# A minibinder on the surface of ribonuclease VapC

The starting design is a 74-residue minibinder that lays two helices and their connecting loop across ribonuclease VapC from the TACK group of archaea. All structures here are modeled, so read every effect on binding as a prediction, not a measurement.

Target: MPVRRESTIFVDTSAFYALEVESDVNHEAAREFLKELREGRYGTLLTTDYVLDETLTPLRLRYGVRAALEFLEKLRESASIRVVWVDEVVFEKALEYFERDEGRRWSFTDCTSFAVMELLGVEHAFAFDEDFERAGFARHP

Starting design: MTKEEKLELVKQQFQELLEKADEEAAEAAEEADDDEDSYFGSSPESAELSAPIQREFNKELYKLLDAYREIVRQ

Predicted structure:
């Protein structure tokens, strides 16, 4: 029997932004993958407060505070989403990733995402950022 | 137990936490029968349940993160 780690998926800023912004180049791909998520292909959707920070800011700046808060409300209404608030443990693990990034451009937010994924054993990411693959995770779509 | 054995136990507990979350997500999806406005495989009808579920997840998660930290400090 294969391990069921495939059911949890981490959701990155690039995925949230693509879903919320119709003009994003990845909008259609994100919408198509959302259908798979809605069909139960993956169980839990995992993210962090750092990812929410990265998502809320450009939404507010480009589309106003109401649009940003509507995005947050959609997340809060979901029983399938879990938000990890980055604490000292996650932060210190993220620093280990951050120190490895010689010749790469991993943001610290990406490093906190990698830290959460490693600590919790999450292999899959909903992201349009190639750095998730470079860090050793299975990126979708 | 050795340090490595303690770490393996905590990793198993993280997995068990996620398995429980996956079951809760599947249950919420069964109650959802709508709708184009659903986000991430859920429905607005499950909104009342989401806050308690998130709080319990966080409570257990931080217990495990604290345990992990105590082990790695050894």
């Amino acid at each position: 029997m294969p391990v069921r780690r495939e059911s949890t998926i981490f959701v990155d800023t690039s995925a949230f932004y693509a879903l919320e912004v119709e003009s994003d180049v990845n909008h259609e791909a994100a919408r198509e993958f959302l259908k798979e998520l809605r069909e139960g292909r993956y169980g839990t959707l995992l993210t962090t407060d750092y990812v929410l920070d990265e998502t809320l800011t450009p939404l507010r700046l480009r589309y106003g505070v109401r649009a940003a808060l509507e995005f947050l409300e959609k997340l809060r209404e979901s029983a399938s989403i879990r938000v990890v608030w980055v604490d000292e443990v996650v932060f210190e693990k993220a620093l280990e990733y951050f120190e490895r990034d010689e010749g790469r451009r991993w943001s610290f937010t990406d490093c906190t995402s990698f830290a959460v994924m490693e600590l919790l054993g999450v292999e899959h990411a909903f992201a349009f950022d190639e750095d998730f693959e470079r860090a050793g995770f299975a990126r979708h779509p | 137990m050795t340090k490595e054995e303690k770490l393996e136990l905590v990793k198993q507990q993280f997995q068990e936490l996620l398995e429980k979350a996956d079951e809760e997500a599947a249950e919420a999806a069964e109650e959802a029968d709508d709708d184009e406005d659903s986000y991430f495989g859920s429905s607005p009808e499950s909104a009342e349940l989401s806050a308690p579920i998130q709080r319990e997840f966080n409570k257990e998660l931080y217990k495990l993160l604290d345990a992990y930290r105590e082990i790695v400090r050894q």

In the binder's helix 1, F14 and L18 rest on target L120, while D22 hydrogen-bonds to target S7, T8 and T44. The loop sets Y39 and F40 against largely hydrophobic patches. Helix 2 runs from target R76 past R82 to V89. Swaps always refer to the binder, and the parent is the best design so far.

## The faces of the two helices

Trial 1 makes S50Y, and the predicted grip on the target neither tightens nor loosens. In helix 2, serine's hydrogen bond to the target R76 backbone gives way to ring packing on target E77, S78 and A79, apparently an even trade.

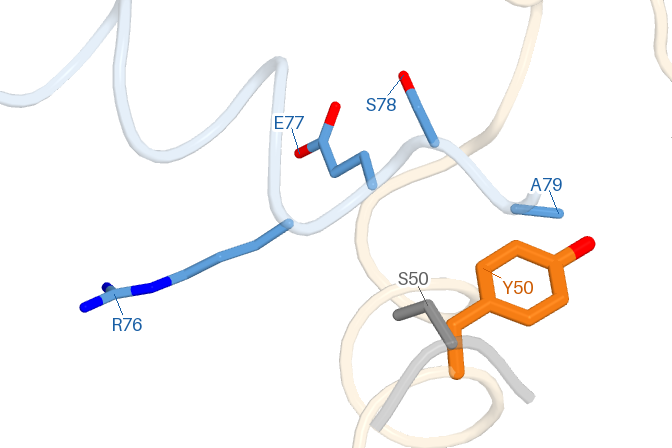
S50Y beside target R76, E77, S78 and A79, with the old side chain gray, the new one orange and the target blue. These views use one predicted model apiece and draw its polar contacts as dashes; the description keeps to bonds found in a majority of the models.

Trial 2 makes A25R/Q54F/L65M, and modeled binding moves sharply downward. R25 reaches the same partners as alanine. F54 cannot repeat glutamine's hydrogen bond to the target V83 backbone, and M65 trades target V90 for L119. Any of the three could be responsible.

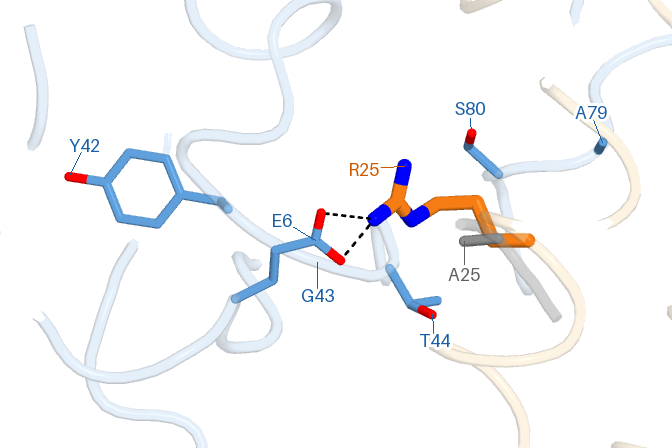
A25R near target G43, T44 and S80.

In trial 3, should E36D/Y68S/R69M be made, recognition is expected to continue about unaltered. Binder position 36 hardly participates either way. Late in helix 2, the bonds to target K93 and E88 go, but the pose shifts: S68 bonds to the target L119 backbone and M69 packs more widely, perhaps compensating.

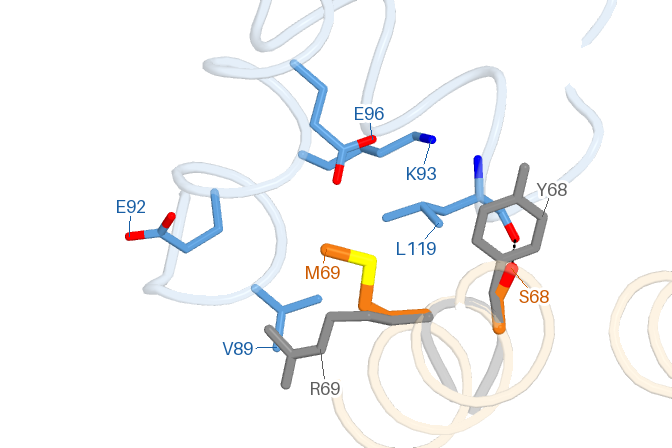
Y68S/R69M near target V89, K93 and L119, with the old binder laid onto the new pose.

In trial 4, the L18W/Y39P variant's predicted interaction loses much strength against the parent. Proline gives up tyrosine's packing on target L19, F71 and K74 and its hydrogen bond to target E20. W18 touches more of the target than leucine, yet neighboring helix 1 contacts disappear, so its bulk may also cost something.

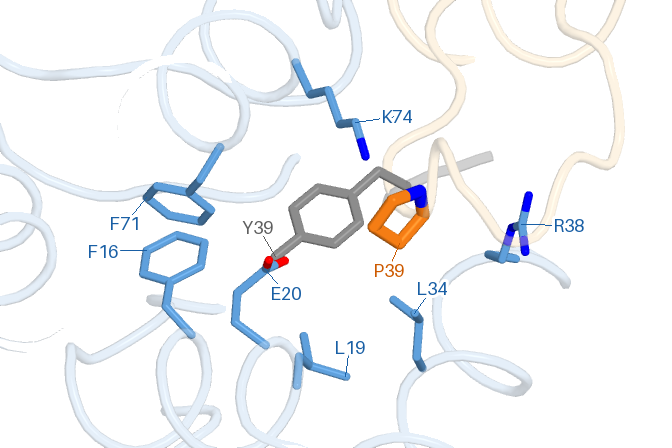
Y39P near target L19, E20, F71 and K74.

Trial 5 makes F14Y/F57Y/L65I, and the predicted grip loosens greatly. No reliable pose emerges, so the new contacts are unknown. The original side chains pack on target L120, L46, R82, V89 and V90, where added hydroxyls or altered branching might fit poorly.

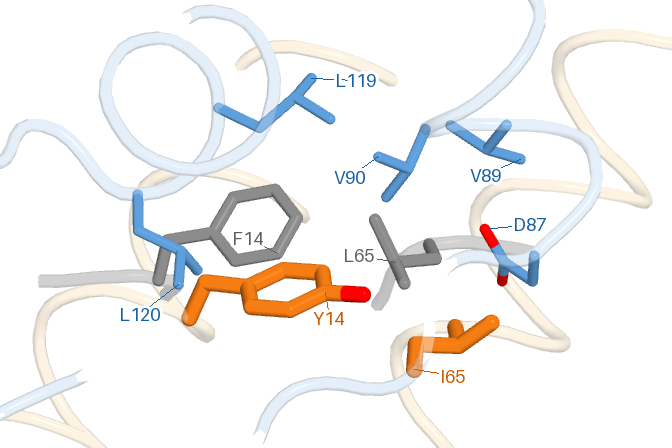
F14Y and L65I near target V89, V90 and L120.

## The loop and its flanks

Trial 6 makes S38G, and modeled binding moves neither up nor down. This loop residue bonds to target R38 through its backbone, which glycine does equally well.

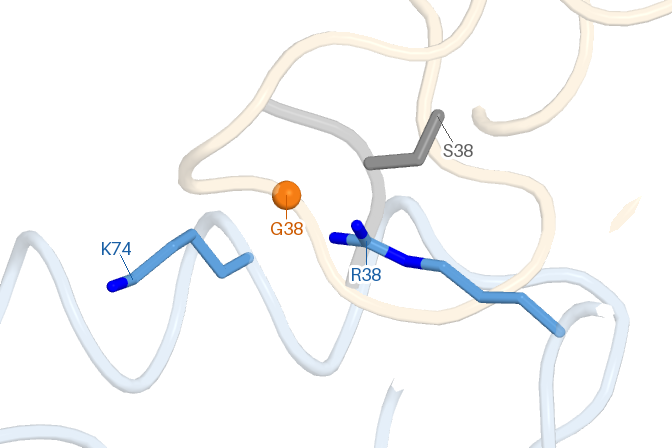
S38G near target R38 and K74.

In trial 7, L18N/A25F is expected to leave recognition about the same. N18 still touches target L120 and replaces packing on target T8 with hydrogen bonds to T8 and R82. F25 leaves target G43 and S80 for T44, A79 and R82.

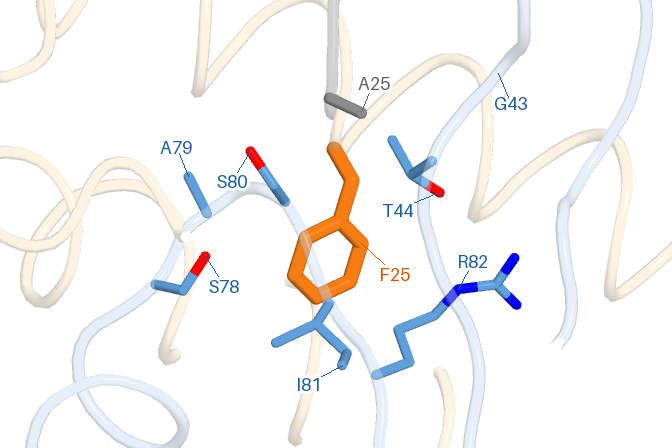
A25F near target T44, A79 and R82.

In trial 8, the modeled interaction of S46Q/N58M/Y62M keeps the parent's strength. Binder position 46 remains peripheral. M58 adds packing on target V84 and W85, possibly offsetting the hydrogen bond to the target W85 backbone that disappears with Y62's hydroxyl.

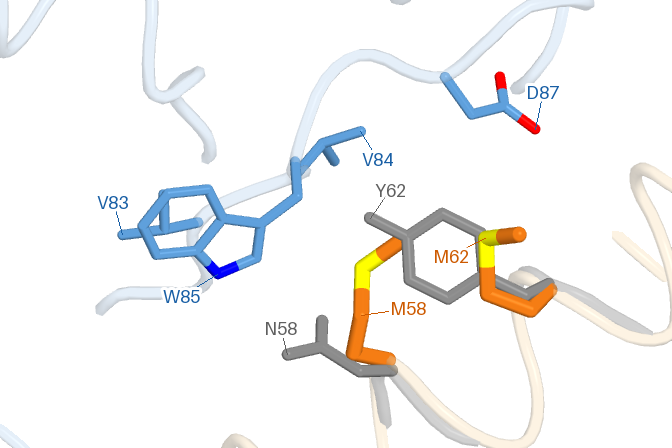
N58M/Y62M near target V84, W85 and D87.

Trial 9 makes D34E/D35F, and the predicted grip holds steady. Binder position 34 has no lasting contact, and position 35 reaches target R38 through its backbone, so neither side chain seems to matter much.

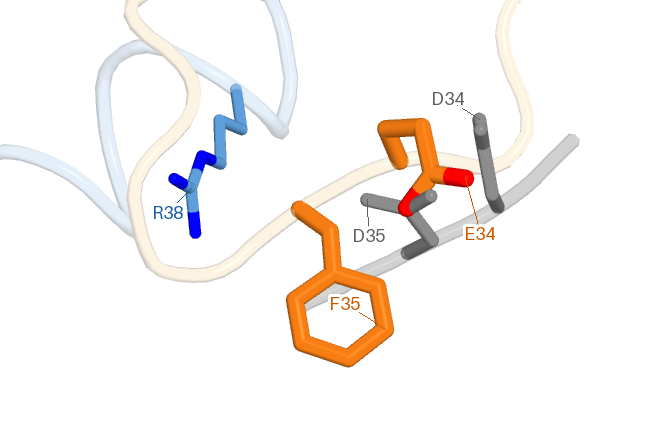
D34E/D35F near target R38.

Trial 10 makes A26W/A29I, and modeled binding moves upward, so this variant becomes the parent. Neither alanine makes steady contact from helix 1. W26 now lies against target R5, G40, Y42 and G43 and bonds to the G40 and Y42 backbones; glycines leave room for a broad ring. I29 only grazes the target, though the swaps' shares are not separated.

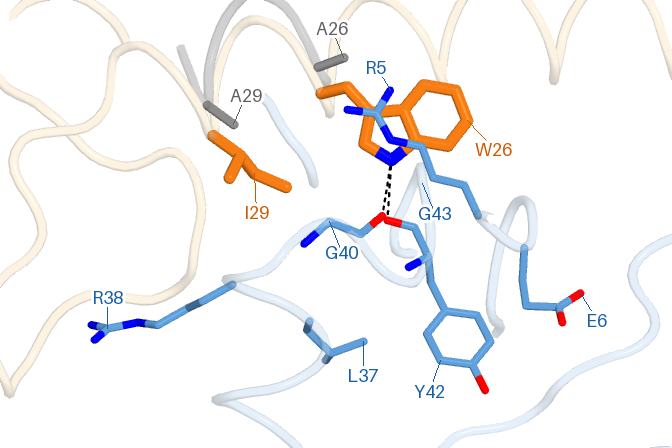
A26W/A29I near target R5, R38, G40, Y42 and G43.

In trial 11, F14R/I53E/Q54L is expected to make recognition deteriorate badly. R14 keeps its packing and gains a bond to the target L119 backbone, but brings charge to a leucine patch. E53 makes no steady contact, and L54 loses both packing and hydrogen bonding with target V83. Blame cannot be assigned to one swap.

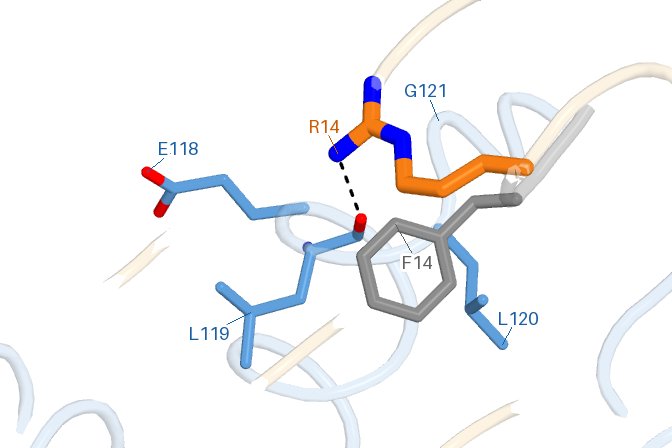
F14R near target L119 and L120.

In trial 12, the F40P variant's predicted interaction gains strength, and it becomes the parent. Proline keeps target L34 and L45, trades I81 for L37 and R38, and adds a backbone hydrogen bond to target S80. Binder E36 and D37 also form salt bridges with target R31. Proline's constrained backbone may hold the loop in a more complementary shape.

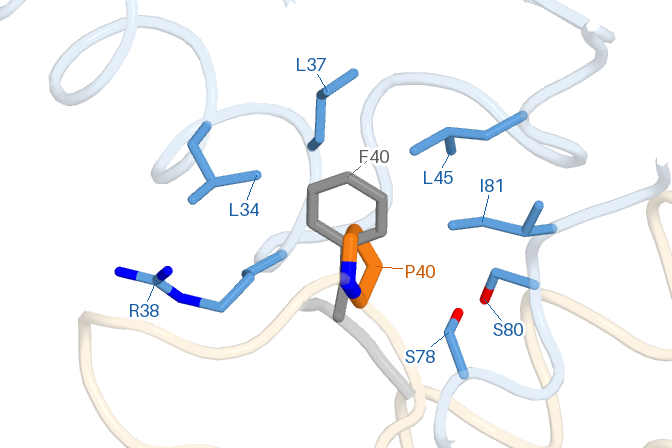
F40P near target L34, L37, R38, L45 and S80.

## The end of helix 1 and the start of helix 2

Trial 13 makes W26K, and the predicted grip is about unchanged. Lysine packs on target E6 and G43 without tryptophan's hydrogen bonds, while binder A28 and I29 pick up contacts. The ring therefore appears replaceable, and W26 stays in the parent.

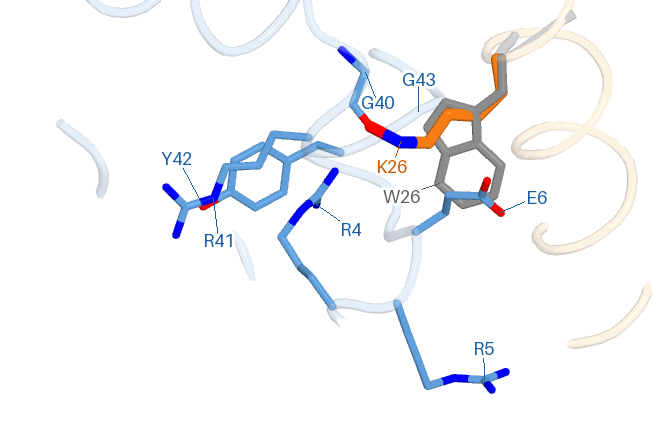
W26K near target E6, G40, Y42 and G43.

Trial 14 makes A25F alone, and modeled binding falls steeply. The ring leaves target G43 for T44 and A79, and binder A21 loses its hold on target T44, suggesting that helix 1 is displaced. The same swap is tolerated alongside L18N in an earlier parent, so the cost seems to depend on context.

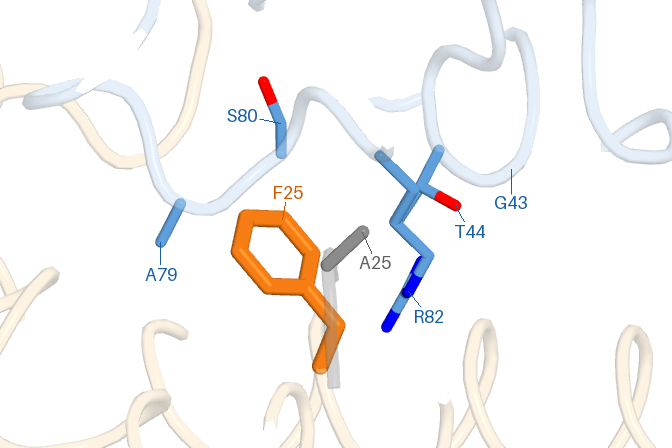
A25F near target G43, T44, A79 and S80.

In trial 15, should S43A/S50N/I53L be made, recognition is expected to improve, and this variant takes over as parent. S50 only skims the target here, whereas N50 bonds to the target R76 and E77 backbones and packs on A79. Binder A43 and E45 add backbone bonds to target E77, while L53 stays marginal. This polar network plausibly explains the joint gain.

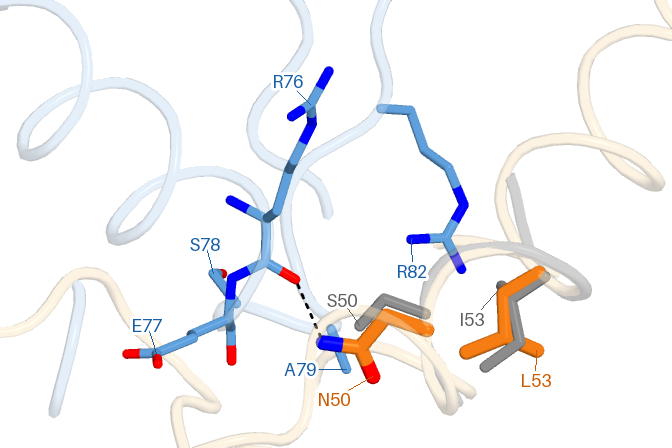
S50N/I53L near target R76, E77, A79 and R82.

In trial 16, the modeled interaction of F57Q/N58P/L65I is far weaker than the parent's. Q57 loses target L46, and I65 loses target V90. P58 makes no steady contact and, lacking a backbone NH, may distort helix 2.

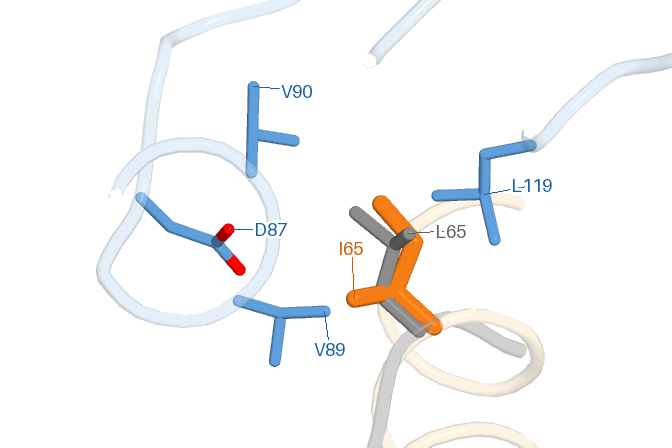
L65I near target V89 and V90.

Trial 17 makes D22N/A25P/L53K, and the predicted grip loosens markedly. N22 keeps the bonds to target T8 and T44, and K53 remains marginal. P25 trades target G43 for A79, and binder W26 loses its hydrogen bonds. Proline may disturb helix 1, although the lost charge at position 22 could also matter.

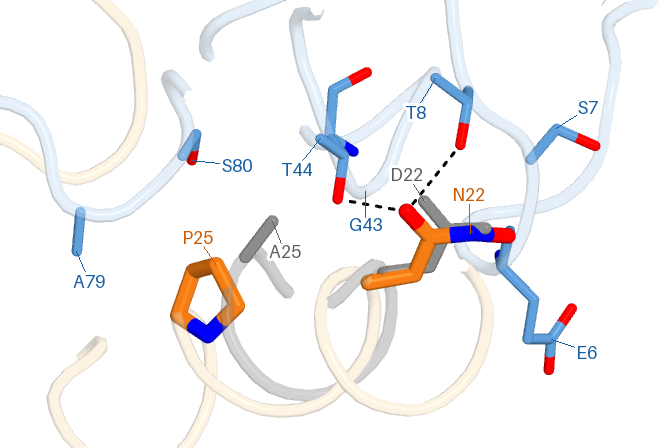
D22N/A25P near target T8, G43, T44 and A79.

## Aromatic and charged positions at the interface

Trial 18 makes Y39H/Y62W, and modeled binding stays level. The smaller H39 keeps target F16, K74 and I81 but loses L19, L75 and the bond to E20. W62 preserves the bond to the target W85 backbone and adds packing there. Other aromatic rings seem acceptable, at least as a pair.

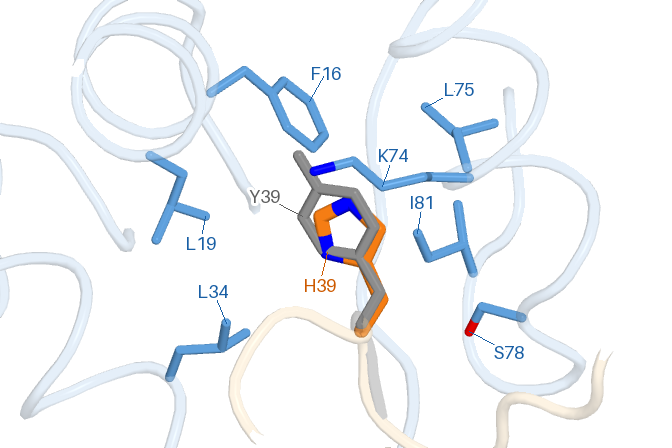
Y39H near target F16, L19, K74 and I81.

In trial 19, E24Q/A25S/R69E is expected to leave recognition much as it is. Q24 turns the salt bridge with target R82 into a hydrogen bond, and the small S25 bonds to target T44 and S80. E69 loses the bridge to target E88 but still packs on V89. Neither bridge appears essential.

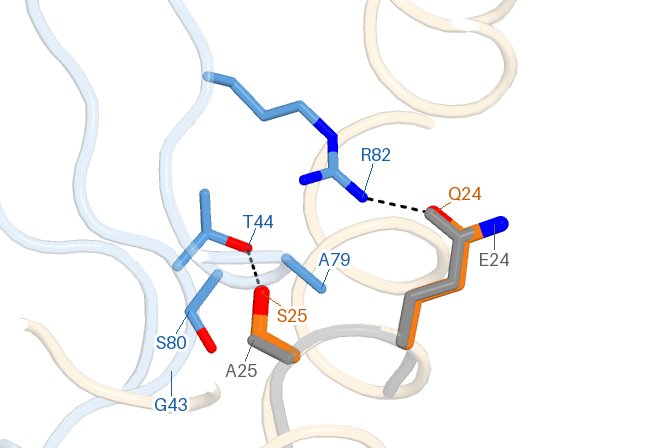
E24Q/A25S near target T44, S80 and R82.

## The whole interface

The best design comes from trial 15 and carries A26W/A29I/F40P/S43A/S50N/I53L. It is predicted to bind far better than the start, with a confidently modeled interface.

Final design: MTKEEKLELVKQQFQELLEKADEEAWEAIEEADDDEDSYPGSAPESAELNAPLQREFNKELYKLLDAYREIVRQ

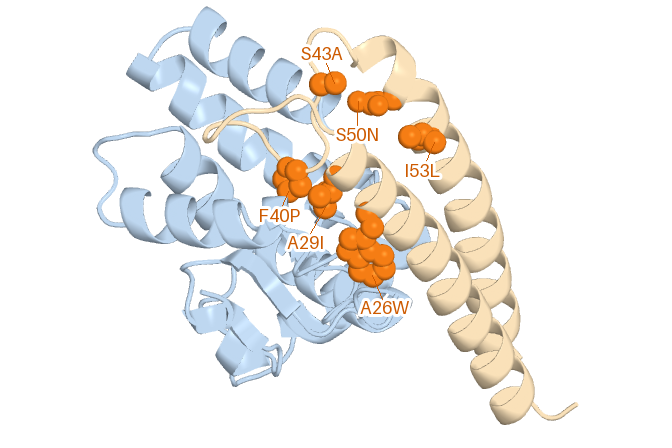
The final complex, with the target pale blue, the binder pale orange and side chains that differ from the start as orange spheres.

The predictions favor keeping hydrophobic F14, F57 and L65 against target L120, L46 and V89/V90, with Q54 bonding to the target V83 backbone. Every trial altering these binder residues fares much worse, though always with several swaps at once.

In helix 1, they favor D22 against target T8 and T44, a small residue at 25, and a long side chain, tryptophan or lysine, at 26 with I29 nearby. In the loop, they favor an aromatic ring at 39 and proline at 40, the only gain traced to a single swap. Beside the target backbone at R76 and E77, they favor the amide of N50, together with A43 and L53.

Binder positions 34, 35, 38 and 69 look permissive. The predictions argue against bulk at 25 in the final setting and, less directly, against proline at 39 or within either helix.